The target was a coenzyme Q-binding protein COQ10 START domain-containing protein, and the binder was a 118-residue nanobody (VHH).

Target sequence: MRHMVLHALADGLAPADVYARISDFRRYPEYSDTFREVRVEPPLPDGTTVSDWTVEFRGGLMRWRERDTYSPETYSIAFEQVSGDFQTFEGSWRCEARDGGTLVVYTAAFDLGIPSMAEILDPVAESTVRTNIARVLRGLAGAEVIDERAAAAGG

Starting nanobody sequence: QVQLVQSGGGLVQAGGSLRLSCAASVRLDDFLSMGWYRQAPGKQRELVADIASGGSINYADSGKGRFTISRDNAKNTVYLQMNRLKPEDTAVYYCHAFDLELLFHIAWGQGTQVTVSS

The predicted pose of the binder on its target:
Amino acid sequence: MRHMVLHALADGLAPADVYARISDFRRYPEYSDTFREVRVEPPLPDGTTVSDWTVEFRGGLMRWRERDTYSPETYSIAFEQVSGDFQTFEGSWRCEARDGGTLVVYTAAFDLGIPSMAEILDPVAESTVRTNIARVLRGLAGAEVIDERAAAAGG
Amino acid sequence: QVQLVQSGGGLVQAGGSLRLSCAASVRLDDFLSMGWYRQAPGKQRELVADIASGGSINYADSGKGRFTISRDNAKNTVYLQMNRLKPEDTAVYYCHAFDLELLFHIAWGQGTQVTVSS
Repeated sequence: MRHMVLHALADGLAPADVYARISDFRRYPEYSDTFREVRVEPPLPDGTTVSDWTVEFRGGLMRWRERDTYSPETYSIAFEQVSGDFQTFEGSWRCEARDGGTLVVYTAAFDLGIPSMAEILDPVAESTVRTNIARVLRGLAGAEVIDERAAAAGG
Repeated sequence: QVQLVQSGGGLVQAGGSLRLSCAASVRLDDFLSMGWYRQAPGKQRELVADIASGGSINYADSGKGRFTISRDNAKNTVYLQMNRLKPEDTAVYYCHAFDLELLFHIAWGQGTQVTVSS
């Protein structure tokens, strides 16, 4: 299981605004070519939704279907793969107020399910997820990635 | 586009053996790794065994000592030999392969049912 955390700062935008932008998954392909296709189904009765993702990873495509749980009262989204090319893929988005702007915290945990290649592929997959998330956050909210030390200092 | 065609499943009594086959449409040397997963009803898909291009092999604990993965480069085929089968081995078995040239280019076989009767 590989774990990662990414922090980004969206200056001058309120958490509700940033949350609304991040929640619109269908717009992600507008901001990064690596999001080849994103489809979002209508919400289920329990308030969760299912989305389908086709995302470029280093020349290949990773495809998965995930369940998304929206918590607008805390400006957060939890996601988990329900089927797809990963063995596991889950995580969260969270938006917090920060000095006139918004801190975005993205967490992910994943397992490719290929133990013989994990030492080679897991760092590449993590780097790819970081790059894809950073690009989409810049496009959606003008957010710039900051290091963990800077995120803690603002808090 | 890589195709993986599976064969060799079926119904067997506990204690029996089966050999699953996975024939690839390209040379096996074109893959970084190949392997087998299984999924029982109501459970998540789990690794059974995988073999890397460098020859490194991994077995899941559930089949370790009973299952053997192998490949035949002349036939472009990967095998899973399953011995001393138990009812808990009942599942759909999937072959998978990971492309050498295009990282994260994953191919899956169509699945084959293995049913082990008590």

Residues are numbered sequentially along each chain, not by an antibody scheme. The site comprised target residues 57 to 62, 84 to 87 and 112 to 117, all in strands and loops, along with the helical Leu121, Val124 and Ala125. In the starting design, the nanobody's CDR3 placed Phe104 among largely hydrophobic side chains and Phe98 against target Ile114 and Leu121. Framework residues Tyr37, Arg45 and Trp108 supplied hydrogen bonds. All structures and effects described here were predicted by computation, and none was measured.

## Trial 1: Ser56 to Lys

Mutating Ser56 to Lys in CDR2 left computed binding essentially unchanged. The serine had only grazed target Ser116, and the lysine made no lasting contact, so little appeared to be lost or gained. The starting design remained the baseline.

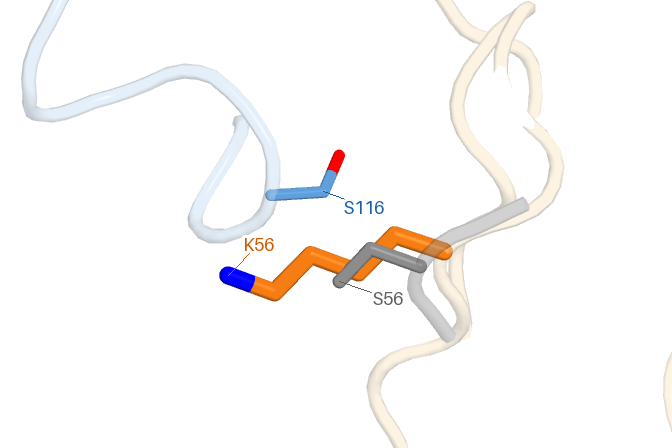
Ser56 to Lys is shown near target Ser116, with the old side chain in gray, the new one in orange and target residues in blue. Only one of the repeated predictions is pictured each time, with dashes for its possible hydrogen bonds; only those that persist from model to model count as bonds in the text.

## Trial 2: Ser56 to Arg

The predicted effect of Ser56 to Arg was also neutral, and the mutation was not kept. Arginine brushed target Ser116 much as serine had. Position 56 probably lay at the rim of the interface, where a long, charged side chain could face solvent.

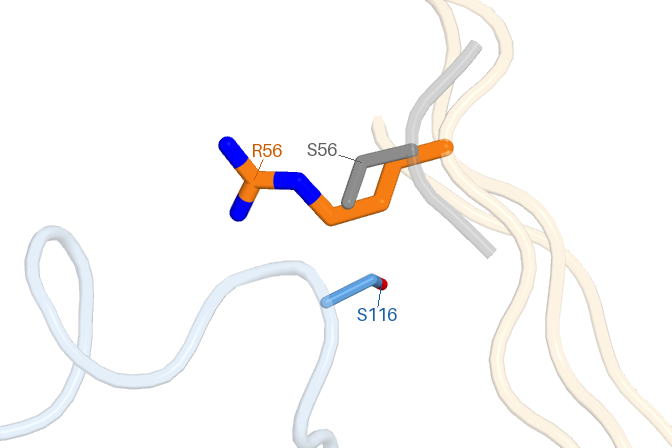
Ser56 to Arg is shown with target Ser116.

## Trial 3: Phe98 to Glu

With Phe98 to Glu in CDR3, computed binding went down, and the baseline stood. The phenyl ring had rested against target Ile114 and Leu121, whereas the glutamate variant could not be placed reliably on the target. Its contacts were therefore unknown, but a carboxylate would be expected to suit this hydrophobic surface poorly.

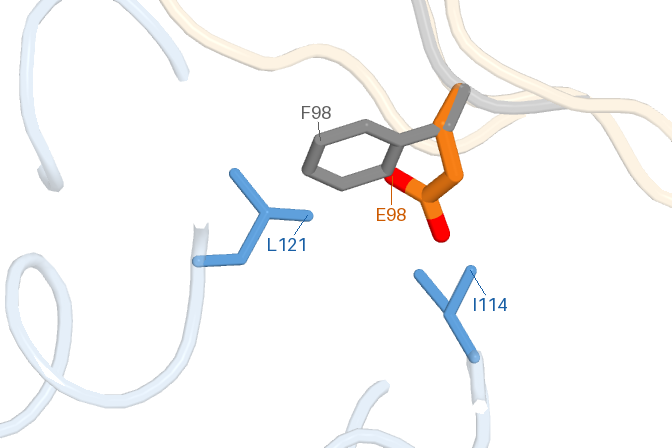
Phe98 to Glu is overlaid on the earlier design's pose, with target Ile114 and Leu121.

## Trial 4: Leu103 to Gly

Leu103 to Gly in CDR3 had a positive predicted effect and became the new baseline. The leucine's backbone had hydrogen bonded to that of target Gly60, while the glycine only skimmed Arg58, Gly59 and Gly60. Next door, binder Phe104 gained a backbone hydrogen bond with the backbone of target Phe57. Glycine allows conformations that other residues resist, which may have let CDR3 settle more favorably along the target's main chain.

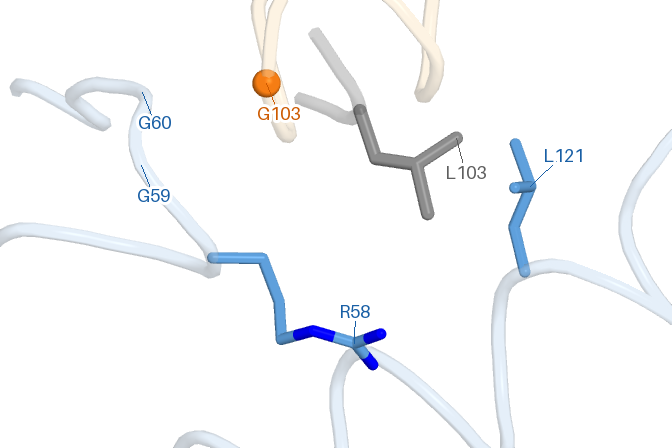
Leu103 to Gly is shown with target Arg58, Gly59, Gly60 and Leu121.

## Trial 5: Ser33 to Val

Computed binding went up with Ser33 to Val in CDR1, and the mutation was carried forward. Serine had made faint contact with target Ile114, Ser116 and Met117, and valine retained only a light touch on Ile114. These contacts did not explain the gain, although removing a hydroxyl close to the binder's backbone may have suited the partly nonpolar surroundings.

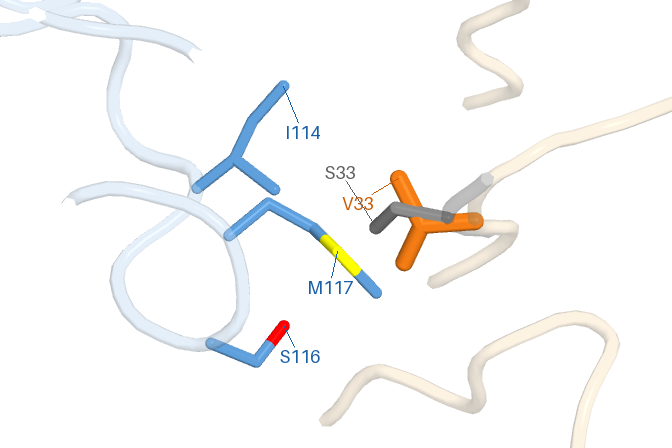
Ser33 to Val is shown with target Ile114, Ser116 and Met117.

## Trial 6: Asp50 to Gly

Asp50 to Gly in CDR2 sent computed binding sharply down and was discarded. The aspartate had hydrogen bonded to target Ser116 in the starting design, but in the baseline it lay only loosely against Ile114 and Ser116. The glycine variant yielded no dependable model of the complex. Such weak contacts did not account for so large a loss, though the carboxylate may have helped orient the binder or organize its surface.

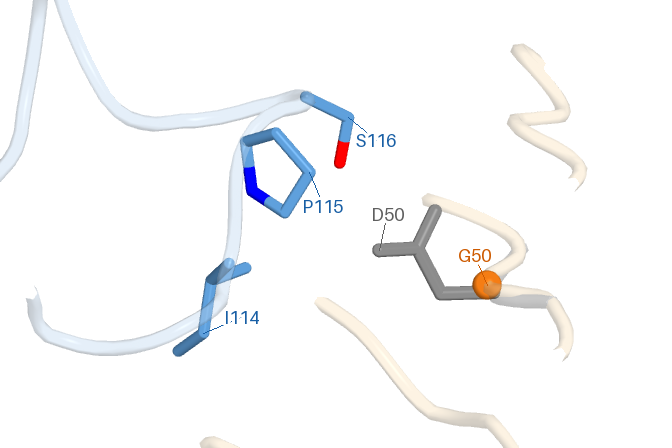
Asp50 to Gly is overlaid on the earlier design's pose, with target Ile114, Pro115 and Ser116.

## Trial 7: Val33 to Thr

The predicted effect of Val33 to Thr was negative, so valine stayed. In place of valine's light contact with target Ile114, threonine sat against Met117. Threonine has nearly the shape of valine, with a hydroxyl replacing a methyl group. Together with the earlier serine result, this suggested that a short hydroxyl-bearing side chain was unfavorable here.

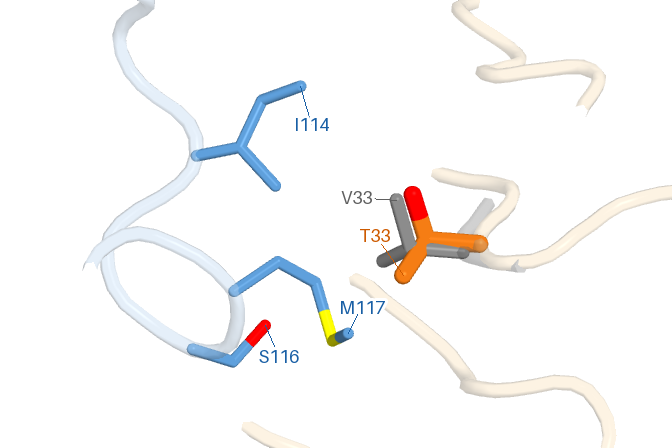
Val33 to Thr is shown with target Ile114, Ser116 and Met117.

## Trial 8: Asp50 to Ser

Asp50 to Ser had a strongly negative predicted effect, and the baseline was retained. The aspartate's slight contacts with target Ile114 and Ser116 gave way to no persistent contact at all. A small polar group thus did not stand in for aspartate, which suggested that its charge or reach mattered.

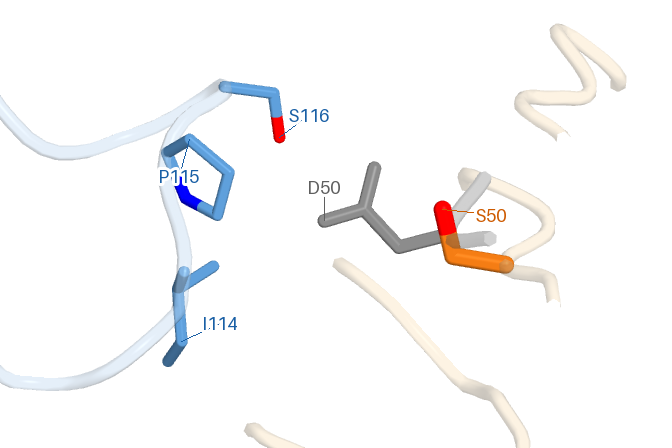
Asp50 to Ser is shown with target Ile114, Pro115 and Ser116.

## Trial 9: Leu32 to Gln

Computed binding hardly moved with Leu32 to Gln in CDR1, and leucine was kept. Both side chains lay against target Met117, although in the variant binder Tyr37 no longer packed against target Gly113. Glutamine's methylene groups could plausibly preserve the methionine contact while its amide stayed exposed.

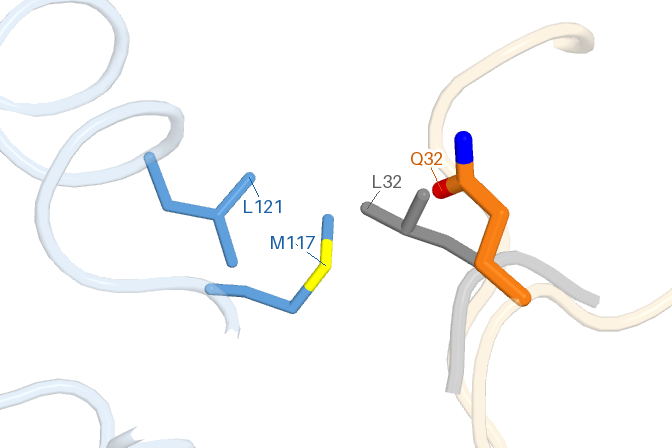
Leu32 to Gln is shown with target Met117 and Leu121.

## Trial 10: Phe98 to Tyr

Phe98 to Tyr brought computed binding down steeply and was rejected. Tyrosine met target Ile114 and Leu121 just as phenylalanine had, so the contacts alone gave no explanation. The added hydroxyl may have been crowded, or buried without a hydrogen-bonding partner. As with glutamate, polarity seemed poorly tolerated at this position.

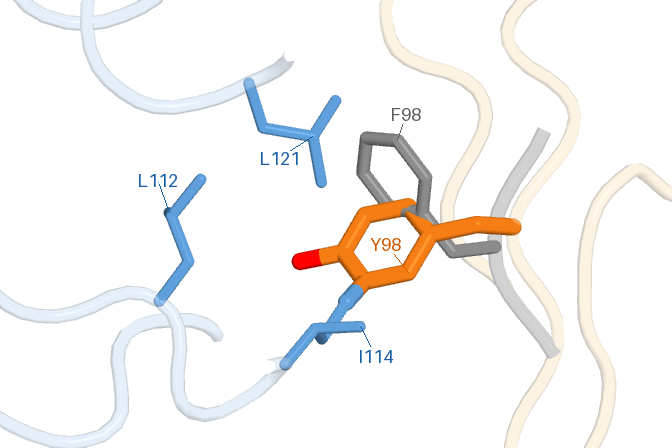
Phe98 to Tyr is shown with target Leu112, Ile114 and Leu121.

## Trial 11: Leu100 to Ile

Leu100 to Ile in CDR3 made no appreciable difference to computed binding, and the baseline was unchanged. Leucine had leaned on target Leu121, whereas isoleucine leaned on Val124, a turn further along the helix. One hydrophobic contact apparently substituted for the other.

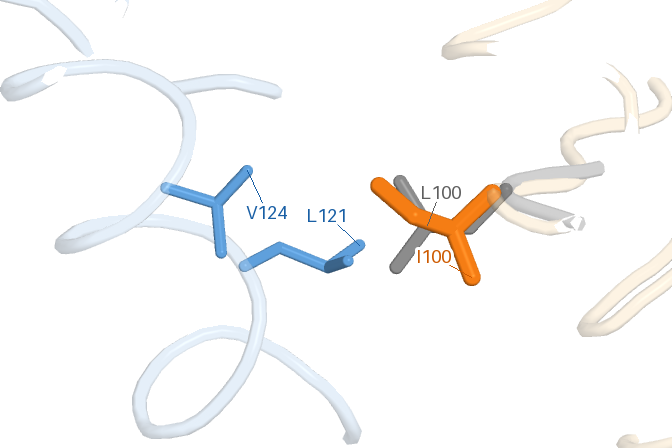
Leu100 to Ile is shown with target Leu121 and Val124.

## Trial 12: Val33 to Gln

For Val33 to Gln, the predicted effect was negligible, and valine remained. Glutamine made fuller contact with target Ile114 than valine had. The position therefore did not strictly need a hydrophobic residue. Unlike serine and threonine, glutamine may have been long enough to offer a nonpolar stem while holding its polar end clear.

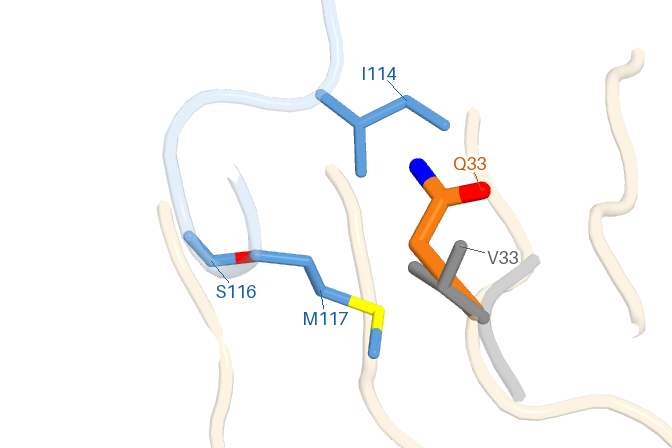
Val33 to Gln is shown with target Ile114, Ser116 and Met117.

## Trial 13: Leu102 to Gly

Leu102 to Gly in CDR3 raised computed binding and joined Gly103 and Val33 in the baseline. Leucine had made only marginal contact with target Arg58, and glycine lightly touched Arg58, Gly59 and Gly60. The large side chain had probably contributed little, and a second consecutive glycine may have let the loop follow this stretch of the target more closely.

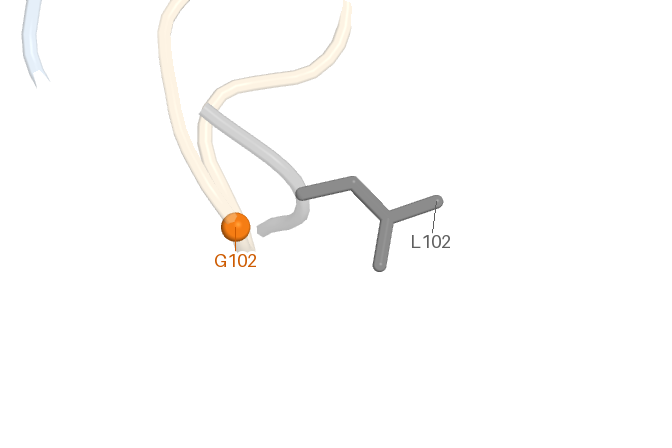
Leu102 to Gly is shown, with no target residue near enough to be drawn.

## Trial 14: Phe98 to Tyr

Repeated on the updated baseline, Phe98 to Tyr again had a large negative predicted effect and was not adopted. The ring still contacted target Ile114 and Leu121. However, backbone hydrogen bonds from binder Gly103 to target Arg58 and from binder Phe104 to target Leu61 were lost. Accommodating the hydroxyl may have displaced the rest of CDR3, and the more flexible loop did not relieve the penalty.

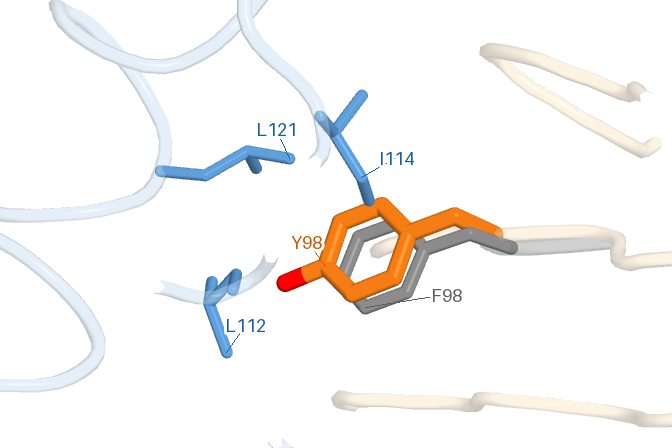
Phe98 to Tyr is shown on the updated baseline with target Leu112, Ile114 and Leu121.

## Trial 15: Gly102 to Ser

Computed binding went down with Gly102 to Ser, so glycine was retained. Light contact with target Arg58, Gly59 and Gly60 shrank to Gly59 alone. Since both leucine and the much smaller serine fared worse than glycine, its advantage probably came from backbone freedom or from having no side chain at all.

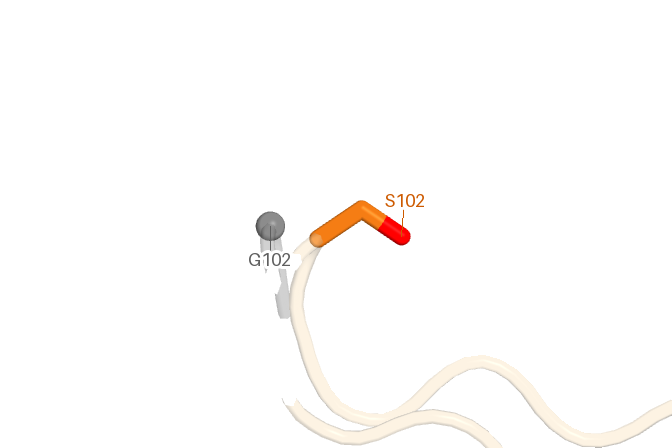
Gly102 to Ser is shown, with no target residue lying within drawing range.

## Trial 16: Ile106 to Asn

The predicted effect of Ile106 to Asn in CDR3 was negative, and the baseline held. Isoleucine had fitted against target Met62 and Asp85, while asparagine only grazed Asp85 and Ile114. Binder Phe104 lost its backbone hydrogen bonds to target Phe57 and Leu61, and took over the bond to Arg58 from binder Gly103. Binder Val33 and Phe98 gained contact with target Met117. Losing the hydrophobic support at Met62 apparently shifted the loop, and the new contacts did not compensate.

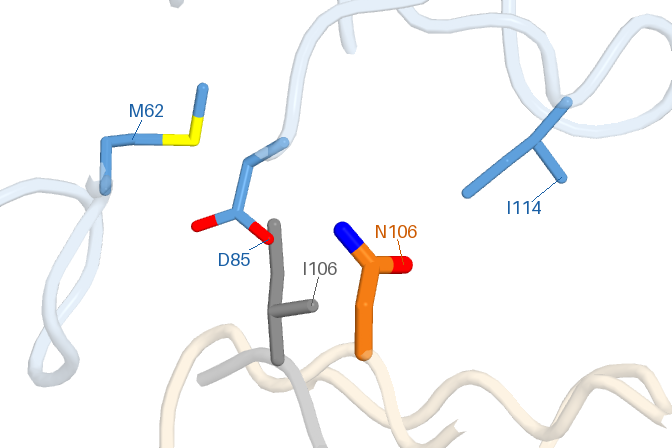
Ile106 to Asn is shown with target Met62, Asp85 and Ile114.

## Final design and requirements of the site

The best design carried Ser33 to Val, Leu102 to Gly and Leu103 to Gly. Its computed binding was far above that of the starting design, although the modelled interface was only moderately confident.

Final nanobody sequence: QVQLVQSGGGLVQAGGSLRLSCAASVRLDDFLVMGWYRQAPGKQRELVADIASGGSINYADSGKGRFTISRDNAKNTVYLQMNRLKPEDTAVYYCHAFDLEGGFHIAWGQGTQVTVSS

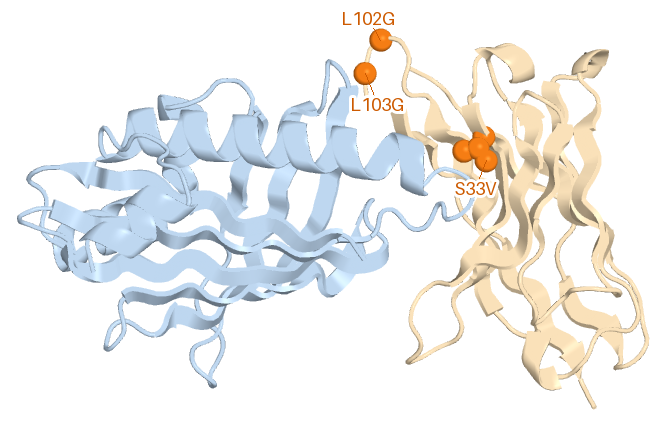
The final complex is shown with the target in pale blue, the binder in pale orange and the side chains that differ from the start as orange spheres.

The predictions favored a hydrophobic CDR3 face next to a flexible turn. Binder Phe104, which was never mutated, lay among target Phe57, Arg58, Met62, Leu112, Val124 and Ala125. Around it, the models preferred phenylalanine at binder position 98 against target Ile114 and Leu121, and isoleucine at 106 against Met62, and accepted leucine or isoleucine at 100. Glycines were favored at 102 and 103, in a loop whose backbone hydrogen bonded to target Phe57, Arg58 and Leu61.

Outside CDR3, the predictions favored aspartate at binder position 50 despite its sparse contacts, and valine or glutamine at 33. Positions 32 and 56 tolerated the substitutions tried. The framework contacts persisted but were not tested: binder Tyr37 hydrogen bonded to target Gly113, Arg45 to Gly84, Phe86 and Gln87, and Trp108 to Asp85, while Leu47 rested on Pro115. The models argued against polar groups at binder positions 98 and 106, short hydroxyl-bearing side chains at 33, replacing Asp50 with a small neutral residue, and restoring side chains to the glycine turn.